Fitting an antibody to a STY4528 family replication protein

The surface covered by this antibody Fv was mostly helical, with loops and a short stretch of strand along its edges. It belongs to a STY4528 family pathogenicity island replication protein from Enterobacteriaceae, and the sequence used may represent just one domain.

Target sequence: MKSDDRLLFLSNPQQSVPKRLLLARNLSPREKFTWQLLRLHACDDGSGVFPSYNELQGWLSDQPESEKASRSTVSNALMMLRITRWLSLCQRLRDEQSGRITGNLYALHDAPLTHADACRMDS

Starting Fv: VH: EVQLVESGGGLIQPGGSLRLSCAASGLTFDDYLMSWVRQAPGKGLEWVSVIYKYGTIYYADSVKGRFTISRDNSKNTLYLQMNSLRAEDTAVYYCARFTIDESSWGQGTLVTVSS VL: DIQMTQSPSSLSASVGDRVTITCQASQDIGFLLNWYQQKPGKAPKLLIYDADDLQTGVPSRFSGSGSGTDFTFTISSLQPEDIATYYCQQFDPNGITFGQGTRLEIK

All structures here were predicted, and every verdict on binding came from scoring those models, with nothing measured. HC and LC mark the binder's heavy and light chains, and residues without a prefix are the target's. Numbering runs sequentially along each chain, without an antibody numbering scheme.

At the start, the HC lay across helical residues S72, N76, M79 and M80 and reached the region from R25 to R30. The LC covered R82, I83, R85, H115 and the strand from L89 to R92. A script chose the replacements, and each candidate was compared with the parent sequence, meaning the best design up to that point.

1. HC Y32→L/L33→F, both in CDR-H1, left predicted affinity about the same. HC Y32 had rested against S72, whereas the leucine only grazed N76. Next door, phenylalanine kept the contact HC L33 had made with M79 and extended it to M80. Flexible methionines fit well around aromatic rings, so a gain there may have offset the loss at S72. The parent sequence stayed.

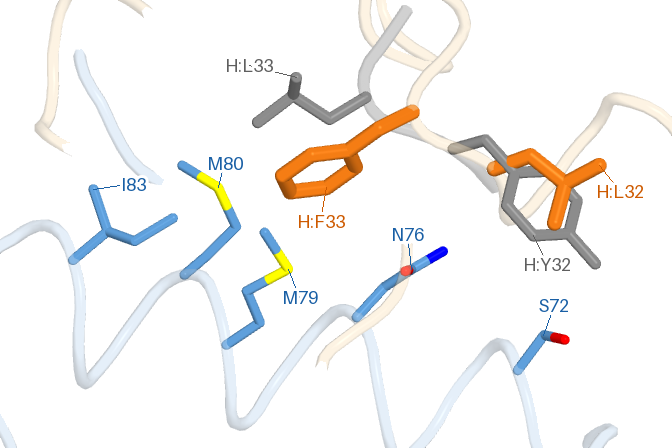
HC Y32→L/L33→F near S72, N76, M79, M80 and I83, with old side chains in gray, new ones in orange and target residues in blue. Only one of the repeated predictions is pictured each time, with dashes for its possible hydrogen bonds; the text goes by what most predictions agree on, which may be fewer bonds.

2. With LC D28→R in CDR-L1 and LC P93→Q in CDR-L3, the candidate ranked roughly level with the parent sequence. The arginine lay against A116, where the aspartate had met H115. The glutamine gave up proline's packing on R85 and merely brushed N26, I83 and T84. Elsewhere, HC Y32 and HC I100 gained hydrogen bonds and HC D101 paired with R71, without any clear net benefit. Neither replacement was kept.

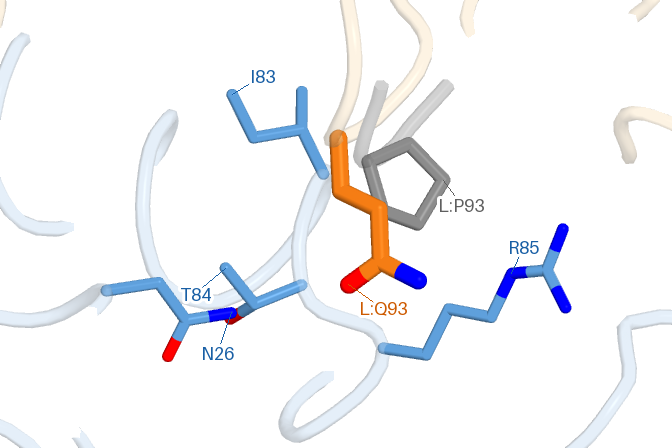
LC P93→Q beside N26, I83, T84 and R85.

3. LC D92→Y, in CDR-L3, made no real difference to predicted binding. Aspartate and tyrosine both sat at the fringe of I83 and R85. With so little contact in this model, trading a charge for a ring apparently mattered little, and the parent sequence was unchanged.

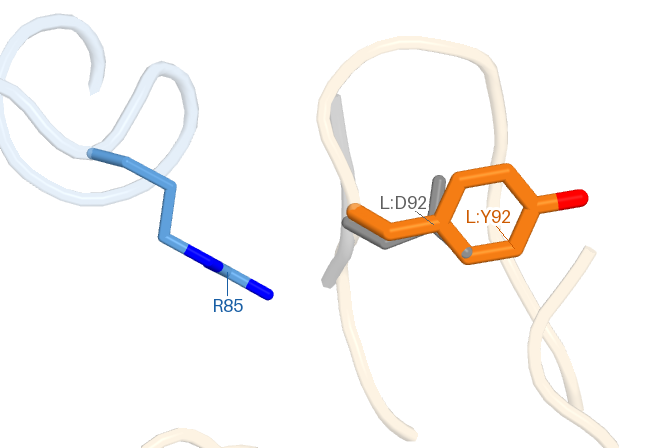
LC D92→Y next to R85.

4. HC Y52→N/LC L32→V, in CDR-H2 and CDR-L1, scored far below the parent sequence. HC Y52 had packed against M80 and LC L32 against R82, but the new complex could not be placed with confidence, leaving no reliable contacts to compare. Shrinking both side chains may have removed support from both halves of the interface, though either replacement could have been responsible. Both were discarded.

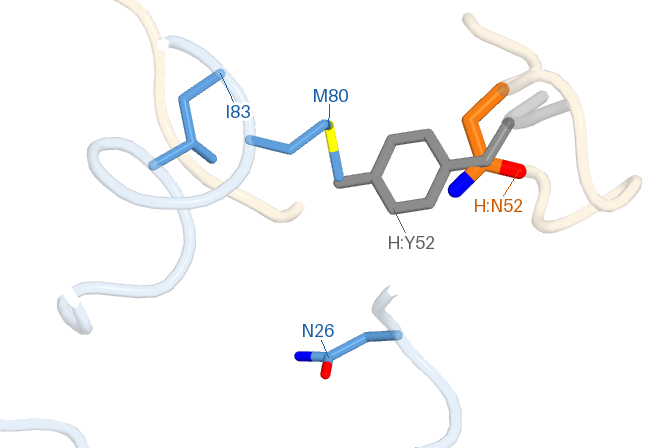
HC Y52→N shown with N26, M80 and I83.

5. Predicted affinity was lower for LC F31→N/F91→Y, in CDR-L1 and CDR-L3. The ring of LC F31 had spanned L89 and R92 on the strand, and asparagine reached only L89. LC Y91 held on to I83 and added M79, while contacts of HC I100 with R82 and LC D28 with H115 disappeared. A small polar side chain plausibly covers the strand less well than a ring, although the new hydroxyl at LC 91 may also have contributed. The pair was dropped.

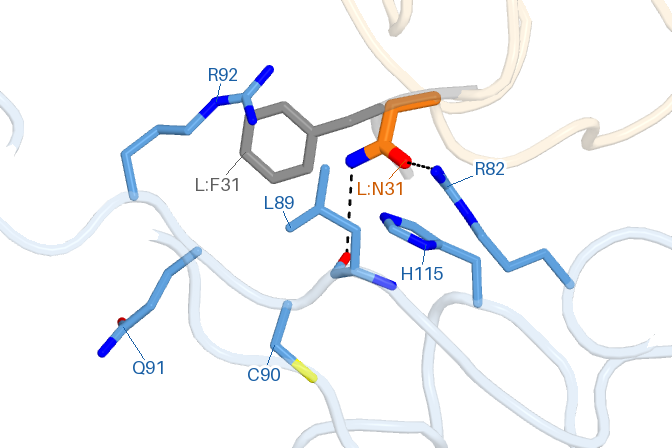
LC F31→N among R82, L89, C90, Q91, R92 and H115.

6. HC K53→N, in CDR-H2, was predicted to bind more tightly. The lysine had made no stable contact, and the asparagine sat lightly against S28 and E31. Such faint contacts explain little by themselves. A short, neutral amide may simply suit this polar spot better than a long positive side chain near R30. This candidate became the parent sequence.

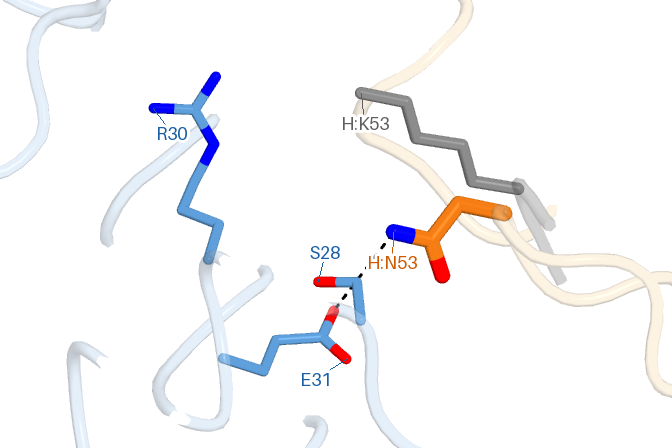
HC K53→N facing S28, R30 and E31.

7. The CDR-L2 pair LC D50→P/D53→S ranked lower. LC D50 had formed a salt bridge with R82 and a backbone hydrogen bond to R92, and proline hardly touched either. LC D53 had paired with K2 and R92, while serine found no lasting partner. LC L32 and LC P93 picked up packing on I83, but that probably could not make up for stripping negative charge from beside a basic patch. Both aspartates were retained.

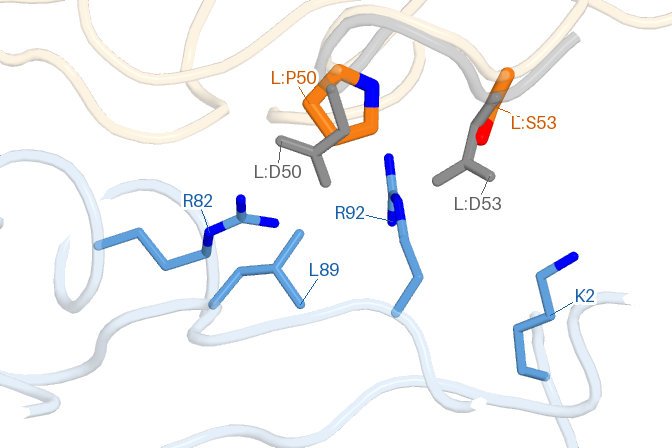
LC D50→P/D53→S with K2, R82, L89 and R92.

8. LC F31→Y, in CDR-L1, scored about even with the parent sequence. Tyrosine preserved the packing on L89 and R92 and also touched Q91. Together with candidate 5, this suggests that the ring is the useful feature here and that the hydroxyl adds little. Phenylalanine stayed.

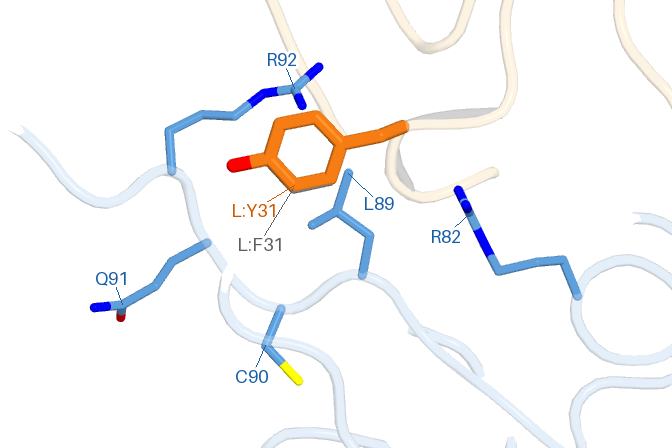
LC F31→Y alongside R82, L89, C90, Q91 and R92.

9. For HC T56→A/LC L32→D, in CDR-H2 and CDR-L1, predicted affinity was higher. LC L32 had only leaned on R82, whereas aspartate formed salt bridges with R82 and R85. The alanine lost the hydrogen bond from HC T56 to the backbone of R25, and HC Y54 left S28. Meanwhile HC Y52 gained packing on I83, and HC I100 and HC D101 gained backbone hydrogen bonds with S75. Placing an acid between the arginines is the likeliest source of the gain, though it was never tested alone. Both replacements entered the parent sequence.

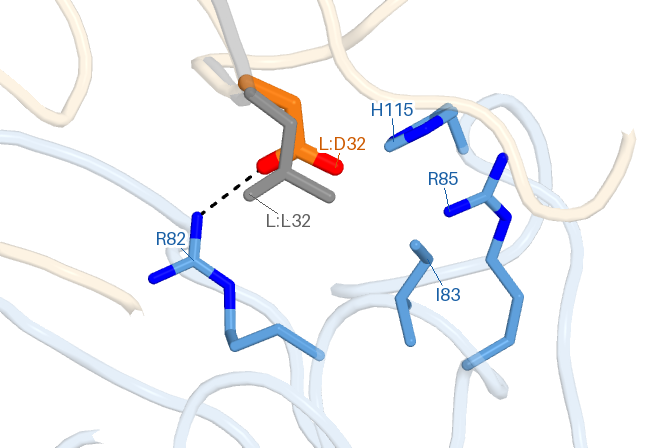
LC L32→D near R82, I83, R85 and H115.

10. LC D92→Y/N94→P, both in CDR-L3, was predicted to bind more weakly. In the current parent sequence LC D92 formed a salt bridge with R85, which tyrosine exchanged for packing. LC 94 had no steady contact as either residue. HC L33 and HC I100 gained packing on M79 and L78 respectively, but the backbone bond between HC I100 and S75 was lost, as was LC D28's contact with H115. Proline may have constrained the loop unfavorably, but its effect cannot be separated from the tyrosine's. Neither was carried forward.

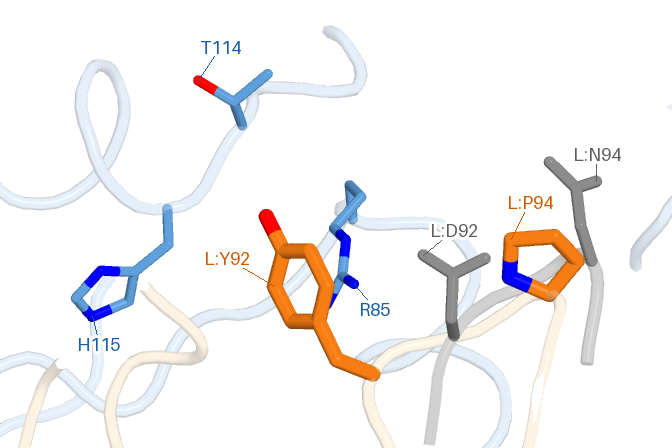
LC D92→Y/N94→P in the vicinity of R85, T114 and H115.

11. HC E102→Y/LC D50→Y, in CDR-H3 and CDR-L2, ranked much lower. HC E102 had made a salt bridge with R71 and a hydrogen bond to S72, and its replacement made no consistent contact. LC Y50 still hydrogen bonded to R82 and R92, but the salt bridge with R82 and the packing on L89 were gone. HC D101 also lost its backbone bond to S75. As in candidate 7, removing acids that faced arginines seems to have been costly, and the parent sequence stood.

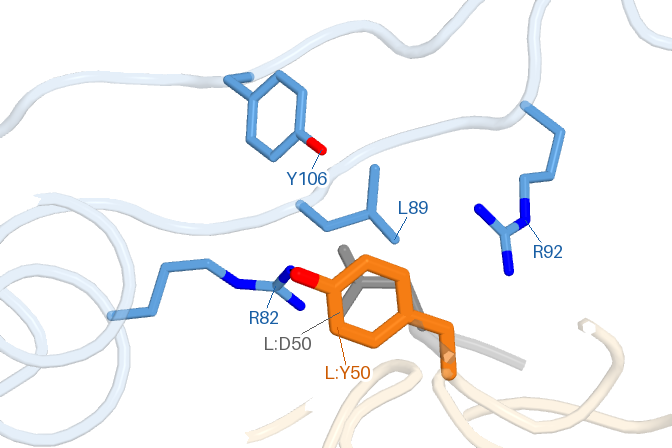
LC D50→Y with R82, L89, R92 and Y106 around it.

12. Predicted affinity was far lower with HC T99→Y in CDR-H3 and LC I29→F in CDR-L1. HC T99 had nestled against S75 and N76, hydrogen bonding to S75, while tyrosine bonded to N76 and packed on M79. LC I29 had only skimmed H115, and phenylalanine pressed on R85 and L113. The whole binder shifted. HC Y54 moved from N26 to S28, HC D31 lost its salt bridge with R30, and HC N53 lost the hydrogen bond it made to E31 in the parent model. The added bulk probably did not fit the original pose, and the candidate was set aside.

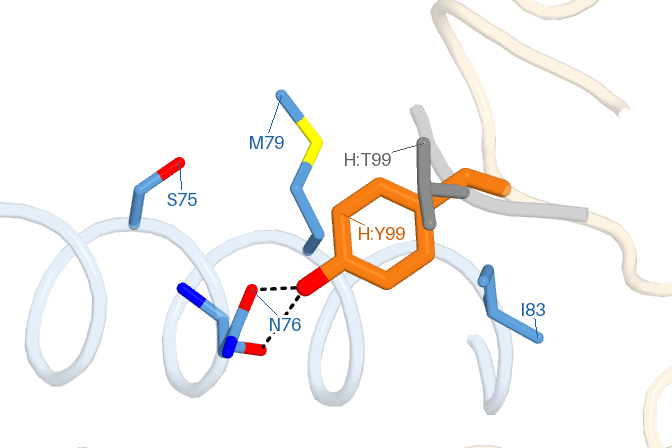
HC T99→Y near S75, N76, M79 and I83, with the old binder superimposed on the new pose.

13. HC N53→W/D101→I, in CDR-H2 and CDR-H3, scored well below the parent sequence, a large drop. Tryptophan kept a hydrogen bond to E31 and added packing on N76 and M80. Isoleucine made no stable contact, forfeiting HC D101's salt bridge with R71 and its hydrogen bonds to S75. HC Y54 and HC I100 gained contacts, but HC Y32 and HC T99 came away from N76, and HC Y52 from I83. Losing the acid and crowding N76 with a large ring are both plausible causes. Neither replacement was adopted.

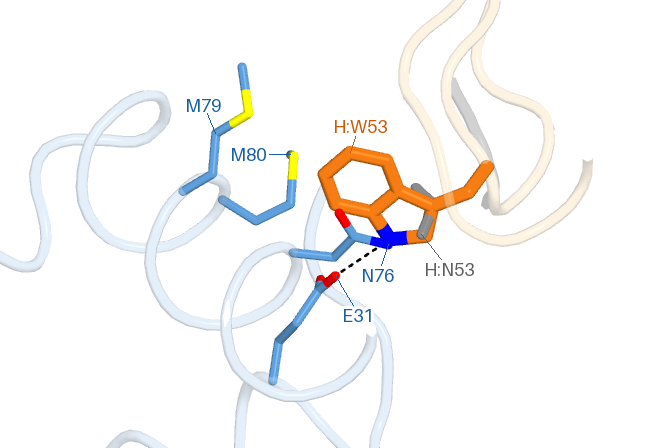
HC N53→W beside E31, N76, M79 and M80, with the old binder overlaid on the new pose.

14. HC Y54→S/LC D92→Y, in CDR-H2 and CDR-L3, ranked higher. HC Y54 had packed on N26 and M80, while the smaller serine tucked against N26 and L27 and hydrogen bonded to the N26 backbone. HC D31 gained a hydrogen bond to T73 and HC Y32 one to S70, although HC Y52 lost I83 and HC I100 lost contacts with S75. LC Y92 gave up the salt bridge with R85 and only grazed I83. Since that tyrosine had brought no gain in candidates 3 and 10, a closer fit of serine to the loop is the more likely explanation, though unproven. Both replacements joined the parent sequence.

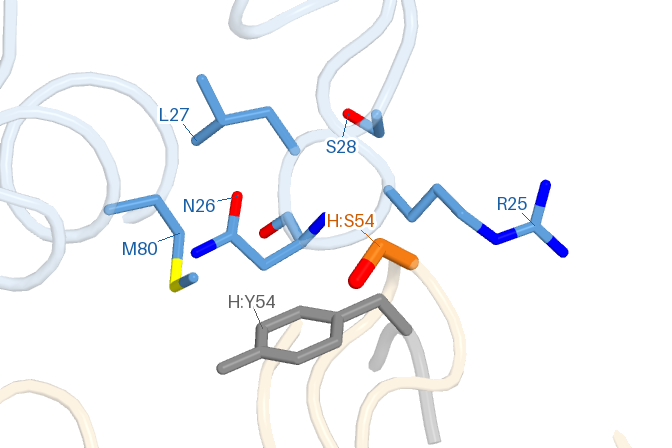
HC Y54→S with R25, N26, L27, S28 and M80.

15. The CDR-H3 pair HC F98→T/T99→H was predicted to bind more weakly. HC F98 had lightly touched N76 and M79, and threonine had no steady contact. Histidine kept HC T99's contacts while adding hydrogen bonds to N76 and the S75 backbone, plus packing on M79. HC S54 and HC I100 also gained contacts, but HC Y32 traded its hydrogen bonds with S70 and T73 for one with S72. The richer contacts at HC 99 do not explain the drop. Extra bulk there may have disturbed its neighbors, or HC F98 may have supported the loop. The pair was not kept.

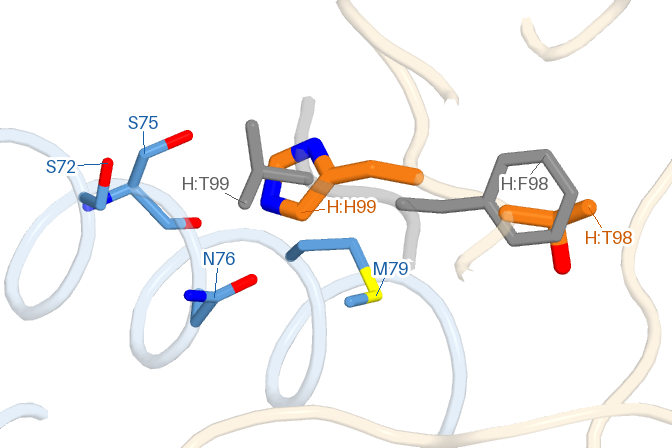
HC F98→T/T99→H near S72, S75, N76 and M79.

The best design overall was candidate 14, carrying HC K53→N/Y54→S/T56→A and LC L32→D/D92→Y. It ranked far above the starting Fv, and its interface was predicted with confidence.

Final Fv: VH: EVQLVESGGGLIQPGGSLRLSCAASGLTFDDYLMSWVRQAPGKGLEWVSVIYNSGAIYYADSVKGRFTISRDNSKNTLYLQMNSLRAEDTAVYYCARFTIDESSWGQGTLVTVSS VL: DIQMTQSPSSLSASVGDRVTITCQASQDIGFDLNWYQQKPGKAPKLLIYDADDLQTGVPSRFSGSGSGTDFTFTISSLQPEDIATYYCQQFYPNGITFGQGTRLEIK

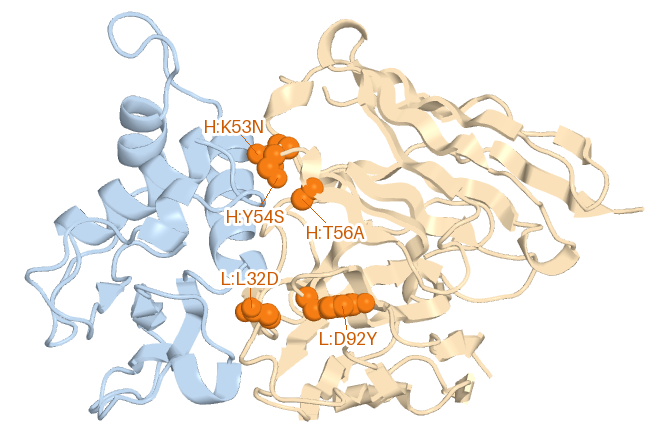
The whole final complex, with the target in pale blue, the binder in pale orange and side chains that differ from the start as orange spheres.

Above all, the predictions favor acids facing this target's arginines. In the final model LC D32 paired with R82 and R85, LC D50 with R82, LC D52 and LC D53 with R92, HC D101 with R71 and HC D31 with R30, while HC E102 hydrogen bonded to S72. Hydrophobic side chains suited the nonpolar patches: HC L33, HC Y52, HC I100 and LC F91 over L78, M79, M80 and I83, and a phenylalanine or tyrosine at LC 31 on the strand. Compact polar residues were favored at the polar sites, with HC N53 bonding to S28, E31 and N76, HC S54 against the N26 loop, and HC T99 against S75 and N76.

The models argue against removing the acids at LC 50, LC 53, HC 101 and HC 102, putting large rings at HC 53, HC 99 or LC 29, and shrinking the aromatics at HC 52, HC 98 or LC 31. Those warnings all come from paired replacements, so the blame at any one position is uncertain, and HC K53→N was the only gain isolated on its own.